# Side-chain replacements in a minibinder for a LysR family transcriptional regulator

A phenylalanine on a helix of the target, a LysR family transcriptional regulator, marks a site where leucines, isoleucines and threonines lie among charged residues. The binder is a helical minibinder of 76 residues.

Target sequence: MNLSLIEAFNAVMRTGSTTRGAELLGVSQPAISRSLKRLEDVTRLKLFERQGPRLLPTAEAEIFYQEIVDTYVGLDRLKQAVARIRSVGTGSLRIASLAALGLS

Starting binder sequence: SKKEEAKEQRVRLLLVILLEILDVDPDDVEDDVEEIIKEMAKLADSFTKEELIAVLYFAVQELKKKLEKKKKKKKN

Predicted structure:
């Protein structure tokens, strides 16, 4: 699997630097820079701006970071709900079957 | 309109995140992604954020299945 765009983004958000983000992930700086550029292309956001020697996140980057958090939380809740349905599903199916027989 | 564009952008961000989570390359599904964004933006106010995430999650899973079928047909 190639470098995740979200992992690249998170690494740069946390470190403030593509060089340090690349070190954190064990990848080359050009790979992380390409991932960020691709992420900007697919989201149609500007995520980072240079201010002197620093790479600073934009307001859009902060919004996208929060969207990532919200999506992971929402997915975790969805997976827990599906797991509950499957573990209770035999019981729910049995209840529905009893109701169907009662109507007949 | 600005309101419709903002809704489309919200859906786009969620969809990009879900494509990444499910390991689907946006370039492989570009036309489908743009169609999903247009349709879901019309419905976004009818869903909570958690409902929107769930609907989009299942939509991406369907795209992934569609891609897998294309790859099998190409081999055959």
């Amino acid at each position: 699997m190639n470098l995740s765009l979200i992992e690249a983004f998170n690494a740069v958000m946390r470190t403030g630097s593509t060089t340090r983000g690349a070190e954190l992930l064990g990848v080359s700086q050009p790979a992380i820079s390409r991932s960020l550029k691709r992420l900007e292309d697919v989201t149609r956001l500007k995520l980072f701006e240079r201010q002197g020697p620093r790479l600073l996140p934009t307001a859009e980057a902060e919004i996208f970071y929060q969207e990532i958090v919200d999506t992971y939380v929402g997915l975790d809740r969805l997976k827990q709900a599906v797991a509950r349905i499957r573990s209770v599903g035999t019981g729910s199916l049995r209840i529905a079957s009893l109701a169907a027989l009662g109507l007949s | 309109s600005k309101k419709e564009e903002a809704k489309e952008q919200r859906v786009r961000l969620l969809l990009v995140i879900l494509l990444e989570i499910l390991d689907v390359d946006p370039d492989d599904v570009e036309d489908d992604v743009e169609e999903i964004i247009k349709e879901m933006a019309k419905l976004a106010d009818s869903f909570t954020k958690e409902e929107l995430i769930a609907v989009l999650y299942f939509a991406v899973q369907e795209l992934k299945k569609k891609l897998e079928k294309k790859k099998k047909k190409k081999k055959n």

Initially, the binder's first helix lies against target F64 and its surroundings, including T43, L45, I68 and T71. The second helix offers acidic side chains to target R38 and R44, and the third follows the target from E67 to L78.

All structures and effects on binding described here are computed, and none has been tested by experiment. Each design is made from, and compared with, the best one so far, called the parent. Replacements always refer to binder positions.

## 1. I17V/K49S/Y57I

Relative to the parent, I17V/K49S/Y57I is predicted to strongly disfavor complex formation. In the parent, binder I17 nestles among target I6, F64, E67, I68 and T71, binder K49 pairs with target E67 and D70, and binder Y57 covers target L75 and L78. The variant has no reliable placement. All three side chains shrink, so lost packing and charge pairing are plausible causes, but their shares cannot be separated.

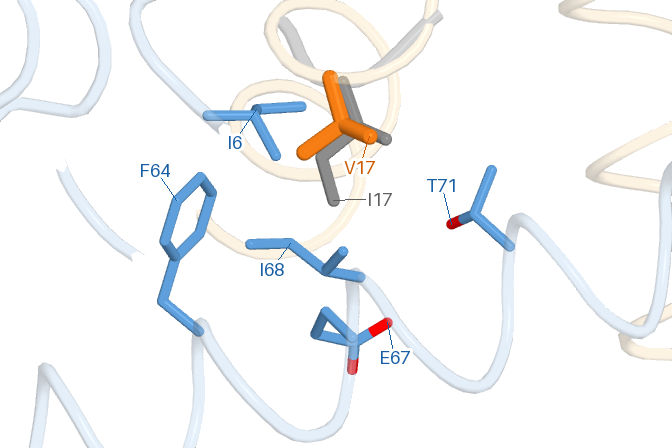
I17V laid onto the parent's pose near target I6, F64, E67, I68 and T71, with the old side chain gray, the new one orange and target residues blue. These views use one predicted model apiece and draw its polar contacts as dashes; the description keeps to bonds found in a majority of the models.

## 2. R12D/L13Y/D27E

Modeled here is R12D/L13Y/D27E, which appears to impair binding severely. Beforehand, binder R12 rests on target T43 and R44, binder L13 meets target T43, L45 and F64, and binder D27 pairs with target R38. The new contacts are unknown because the modeled complex is uncertain. Aspartate might suit the nearby target R44, but any such benefit seems outweighed, perhaps by the bulk of tyrosine.

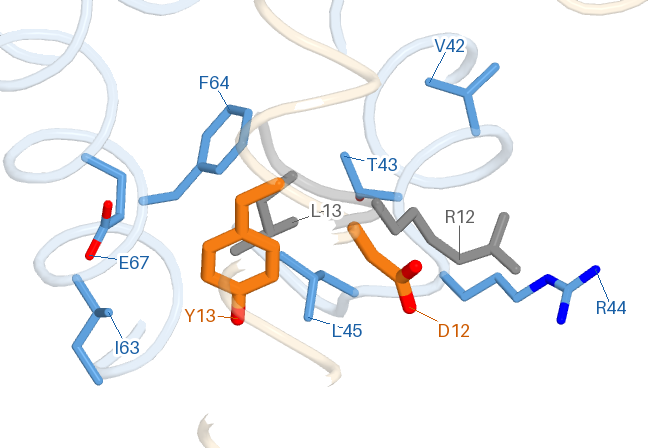
L13Y and R12D near target T43, R44, L45 and F64.

## 3. Q9R/L13A/V16Y

Q9R/L13A/V16Y is expected to give a much worse binder. Binder Q9 hydrogen-bonds to the backbone of target T43, whereas arginine only grazes target L45. Binder A13 retains target F64 and binder Y16 retains target V42, but both lose T43. Contacts with target L5, I6 and L75 also lapse, although binder R12 gains a bond to the target V42 backbone. Withdrawal from T43 may contribute, with no single replacement demonstrably responsible.

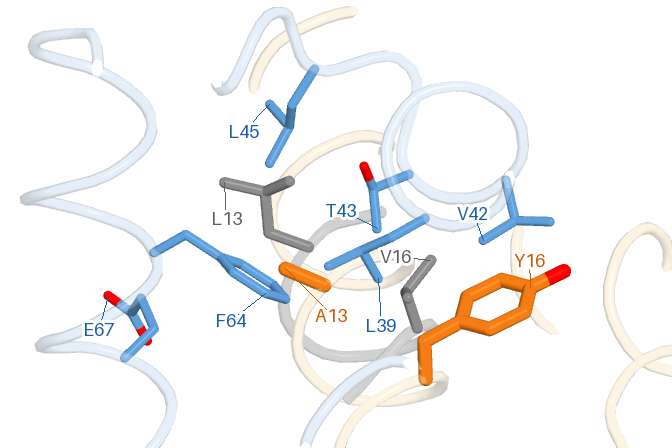
L13A and V16Y near target V42, T43, L45 and F64.

## 4. I17W

Compared with the parent, I17W makes the predicted complex far less favorable. The isoleucine, on the first helix, is surrounded by target I6, F64, E67, I68 and T71, and tryptophan yields no dependable arrangement. Its rigid double ring is probably too large for this enclosed space.

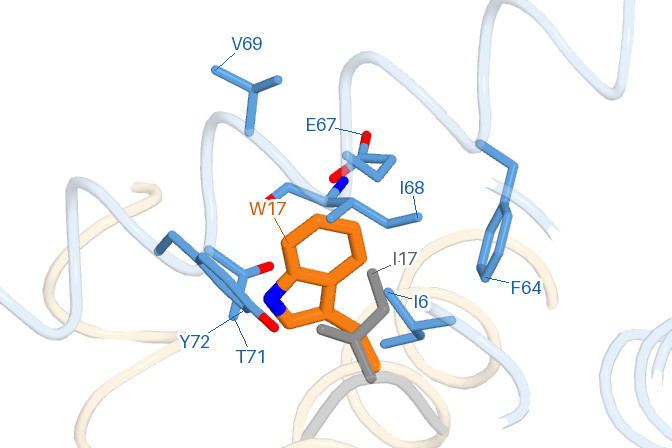
I17W laid onto the parent's pose among target I6, F64, E67, I68 and T71.

## 5. E50D

When E50D is modeled, binding appears essentially unaffected. Either acid on the third helix forms a salt bridge with target R77, although binder I53 loses contact with target T71 in the variant. The pairing evidently tolerates a shorter side chain. The parent is retained.

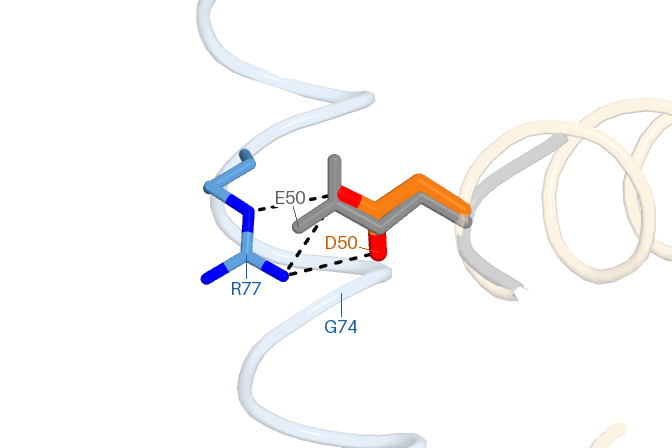
E50D beside target G74 and R77.

## 6. V55I

V55I is predicted to be a roughly neutral change and is not adopted. Neither residue at this third-helix position touches the target consistently, so the added carbon presumably has little to act on.

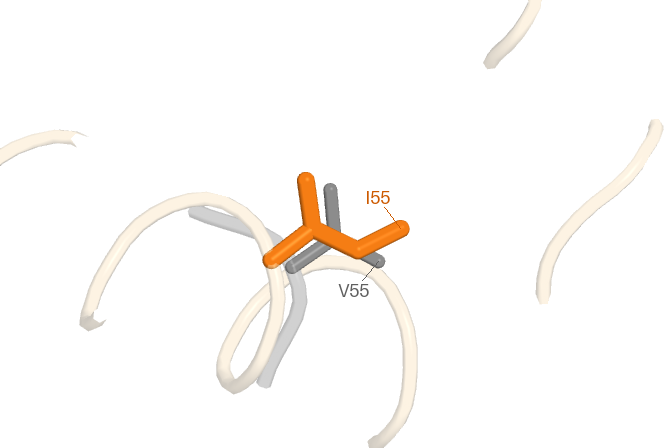
V55I, with no target residue near enough to be drawn.

## 7. R12W/I21M/D27E

Against the parent, R12W/I21M/D27E is computed to disfavor association heavily. Binder M21 keeps the contacts with target Y72 and L75, and binder E27 keeps the bridge to target R38. Position 12, however, leaves target T43 and R44 to lie against V42 and bond to its backbone. Binder Q9 and V16 also lose their hold on target T43, and binder I17 on target I6. Tryptophan is a plausible source of this disturbance, though it is not tested alone.

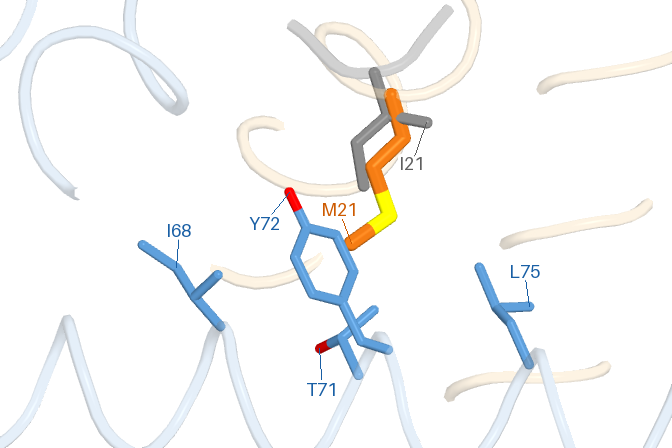
I21M near target I68, T71, Y72 and L75.

## 8. D27E

The model of D27E alone suggests little effect on binding, and the parent stands. Aspartate on the second helix forms a salt bridge with target R38, which glutamate scarcely reaches. This bridge may be dispensable, possibly because binder D25 engages the same arginine.

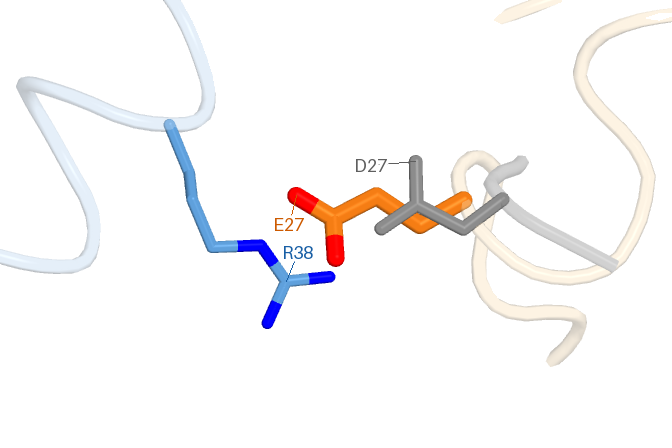
D27E beside target R38.

## 9. E20I/E50D/F58G

E20I/E50D/F58G is predicted to give a better binder, and it becomes the parent. Binder I20 gives up glutamate's hydrogen bonds to target S4 and the L5 backbone but still lies against L5 and I6. Binder D50 keeps the bridge to target R77, while position 58 loses target L78. Packing also lapses between binder I17, K49 and I53 and target I6, D70 and T71, respectively.

Because E50D alone is about neutral, the gain probably involves the other replacements. Isoleucine may suit target L5 and I6 by sparing the cost of partly burying a charge, but the contacts alone do not explain the improvement.

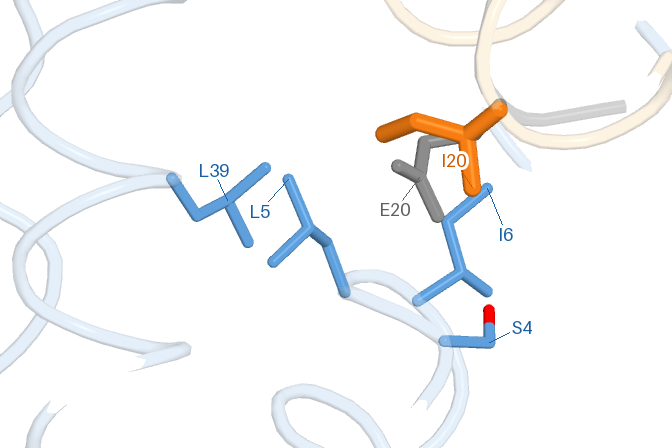
E20I near target S4, L5, I6 and L39.

## 10. V55I

Relative to the new parent, V55I seems to leave modeled complex formation unchanged. Position 55 again makes no lasting contact, and although binder L14 now settles against target T71, no clear advantage follows. Valine stays.

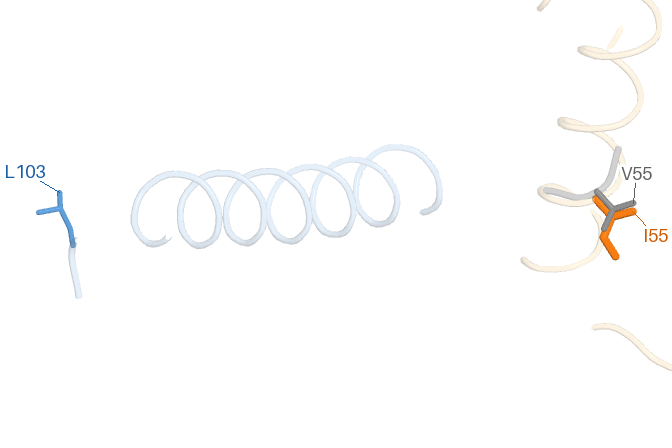
V55I with target L103.

## 11. Q9N

The replacement modeled here, Q9N, appears to impair binding. Glutamine on the first helix hydrogen-bonds to the backbone of target T43, whereas asparagine makes no stable contact. Both carry an amide, so the likely difference is reach: asparagine is one methylene shorter, and a backbone partner has little freedom to move toward it.

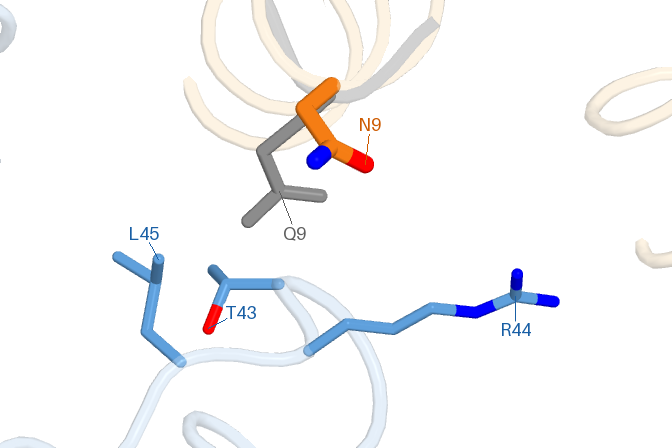
Q9N near target T43, R44 and L45.

## 12. L14F

L14F is expected to bind far less well. Leucine only brushes target E67 and T71, while phenylalanine presses against E67, and binder K49 loses its salt bridge to that residue. Added packing of binder K49 on target D70 and binder Y57 on target L78 does not compensate. The ring may crowd the carboxylate without offering it a polar partner.

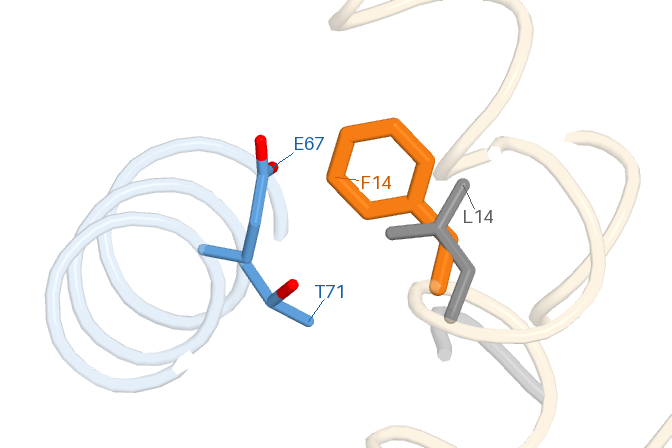
L14F beside target E67 and T71.

## 13. L18P/I20L/D27N

Set against the parent, L18P/I20L/D27N is predicted to disfavor the complex greatly. In the parent, binder L18 covers target T71 and L75, binder I20 meets target L5 and I6, and binder D27 pairs with target R38. No trustworthy pose emerges for the variant. Proline lacks the backbone amide hydrogen that a helix needs and may distort the first helix, although the other replacements could contribute.

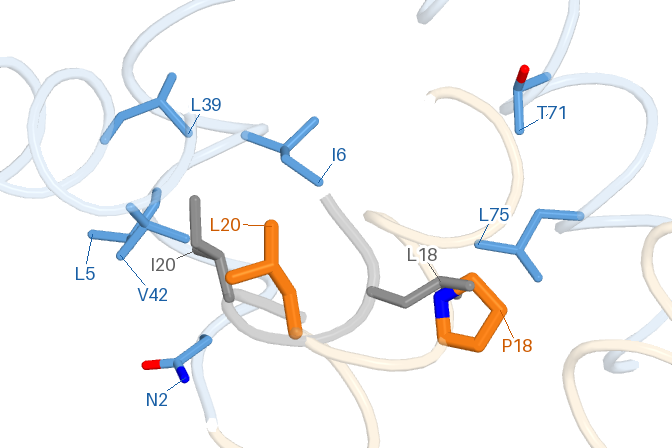
I20L and L18P near target L5, I6, T71 and L75.

## 14. Q9E/K49T/E62D

In the model, Q9E/K49T/E62D appears to weaken binding sharply. It alters binder Q9, bonded to the target T43 backbone, and removes the positive charge facing target E67 and D70. Binder E62 has no regular partner on the target. The variant cannot be placed with confidence, so attributing the result to these polar interactions remains an inference.

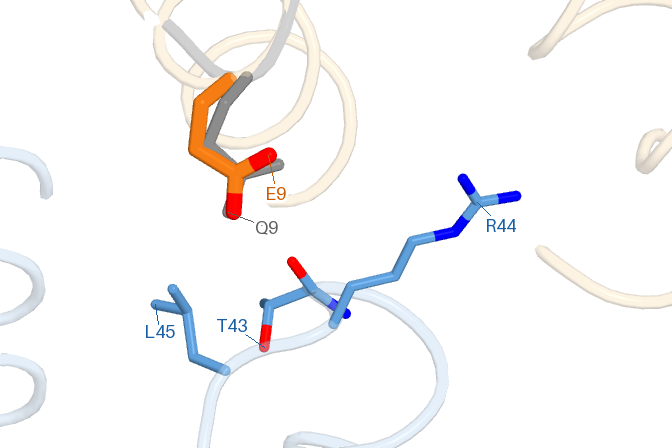
Q9E near target T43, R44 and L45.

## 15. L13F

The prediction for L13F is a much worse binder. Leucine fits against target T43, L45 and F64. Phenylalanine keeps L45 but exchanges the others for target E67, and binder V16 loses target T43. The ring seems unable to occupy leucine's space and instead presents nonpolar surface to an acid.

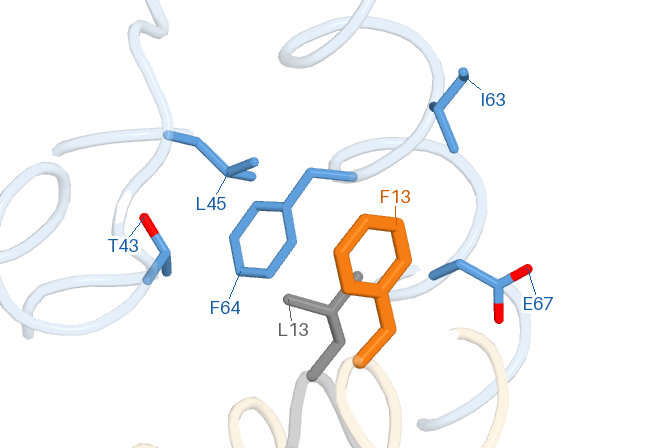
L13F among target T43, L45, F64 and E67.

## 16. G58L

Relative to the parent, G58L is computed to disfavor complex formation. Neither residue holds a steady contact with the target, and binder K49 gains packing against target D70, so the contacts leave the decline unexplained. A small residue may suit this part of the third helix for indirect reasons.

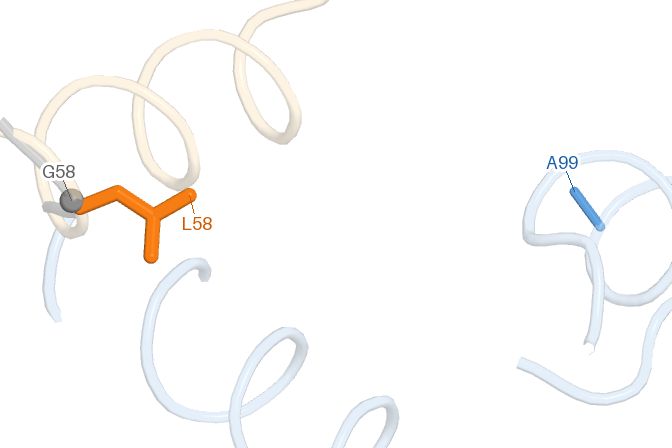
G58L with target A99.

## 17. A54V

Modeling A54V suggests that it impairs binding. Both alanine and valine touch target L78, but with valine the binder shifts on the target. The branched side chain probably needs more room than this close approach allows.

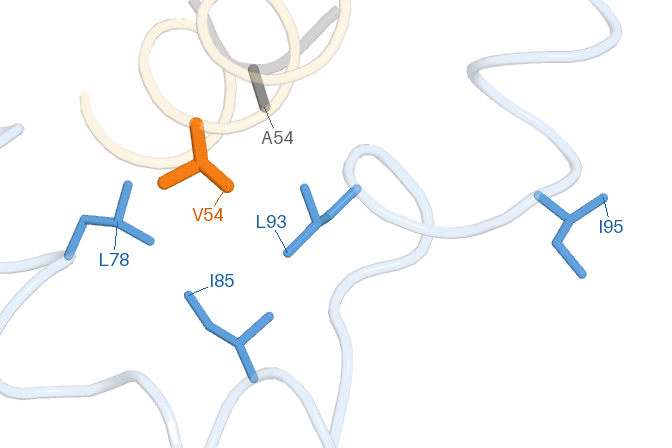
A54V near target L78, I85, L93 and I95.

## 18. R12Y/E34Q/G58W

R12Y/E34Q/G58W is expected to give a worse binder. Binder Y12 stays against target T43 and R44 and adds a bond to the V42 backbone. Neutral Q34 on the binder loses the salt bridge to target R44, and binder W58 finds no steady partner. Binder Q9 and V16 lose target T43 and binder L13 loses target F64, while binder K49 and Y57 gain packing on target D70 and L78. The losses may outweigh relief of the repulsion between binder R12 and target R44, but the individual effects are unresolved.

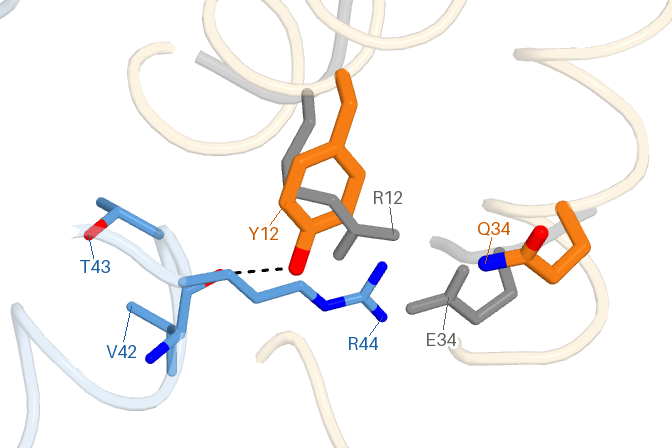
R12Y and E34Q near target V42, T43 and R44.

## 19. L13N

Compared with the parent, L13N is predicted to favor complex formation, and it is carried forward. Asparagine relinquishes target T43 and L45, keeps F64, and both touches and hydrogen-bonds to E67. Binder Q9 now lies against target L45, while binder K49 loses its bridge to target E67. A compact amide seems well suited to this border between nonpolar and charged surface. Unlike phenylalanine at the same position, it gives the carboxylate a hydrogen-bond donor.

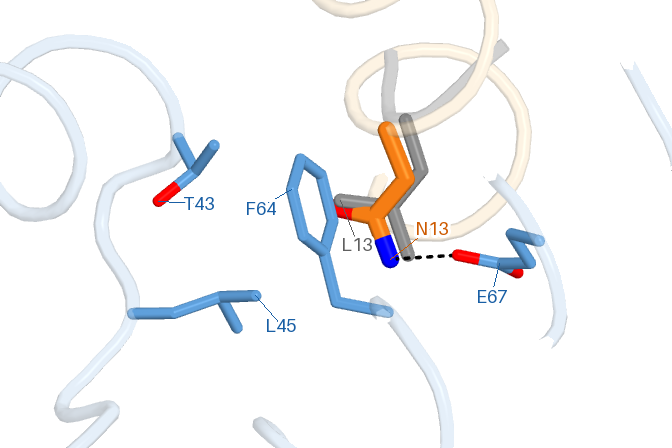
L13N among target T43, L45, F64 and E67.

## What the target asks of a binder

The best design overall is L13N/E20I/E50D/F58G. It is predicted to bind far better than the start, and its interface is modeled with confidence.

Final binder sequence: SKKEEAKEQRVRNLLVILLIILDVDPDDVEDDVEEIIKEMAKLADSFTKDELIAVLYGAVQELKKKLEKKKKKKKN

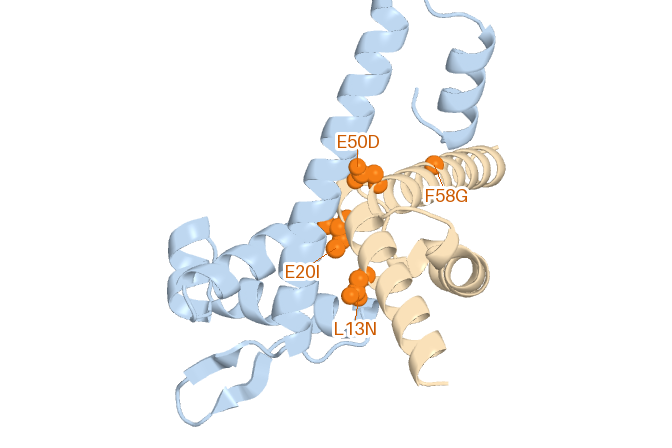
The final complex, with the target pale blue, the binder pale orange and side chains that differ from the start as orange spheres.

The predictions favor an aliphatic face on the binder's first helix: V16 against target V42 and T43, I17 among target F64, E67, I68 and T71, and binder L18 and I21 around target L75. Binder I20 extends this face to target L5 and I6, although its benefit is seen only in combination. Beside it, the preferred polar residues are glutamine at 9, long enough to reach the target T43 backbone, and asparagine at 13, bonded to target E67.

On the third helix, binder I53 and Y57 cover target L75, with the tyrosine also reaching target G102 and L103. The models prefer small residues nearby, alanine at 54 and glycine at 58. Complementary charges complete the interface: binder D25 and D27 with target R38, binder E34 with target R44, binder K49 with target D70, and binder D50 with target R77. Either acid is tolerated at 27 and 50.

The predictions argue most clearly against aromatic bulk at binder positions 13, 14 and 17, and also against shortening 9 or enlarging 54 and 58. With less certainty, because the evidence comes from combined replacements, they discourage proline in the first helix, removal of the charge at 49, and changes that pull binder Q9 and V16 away from target T43.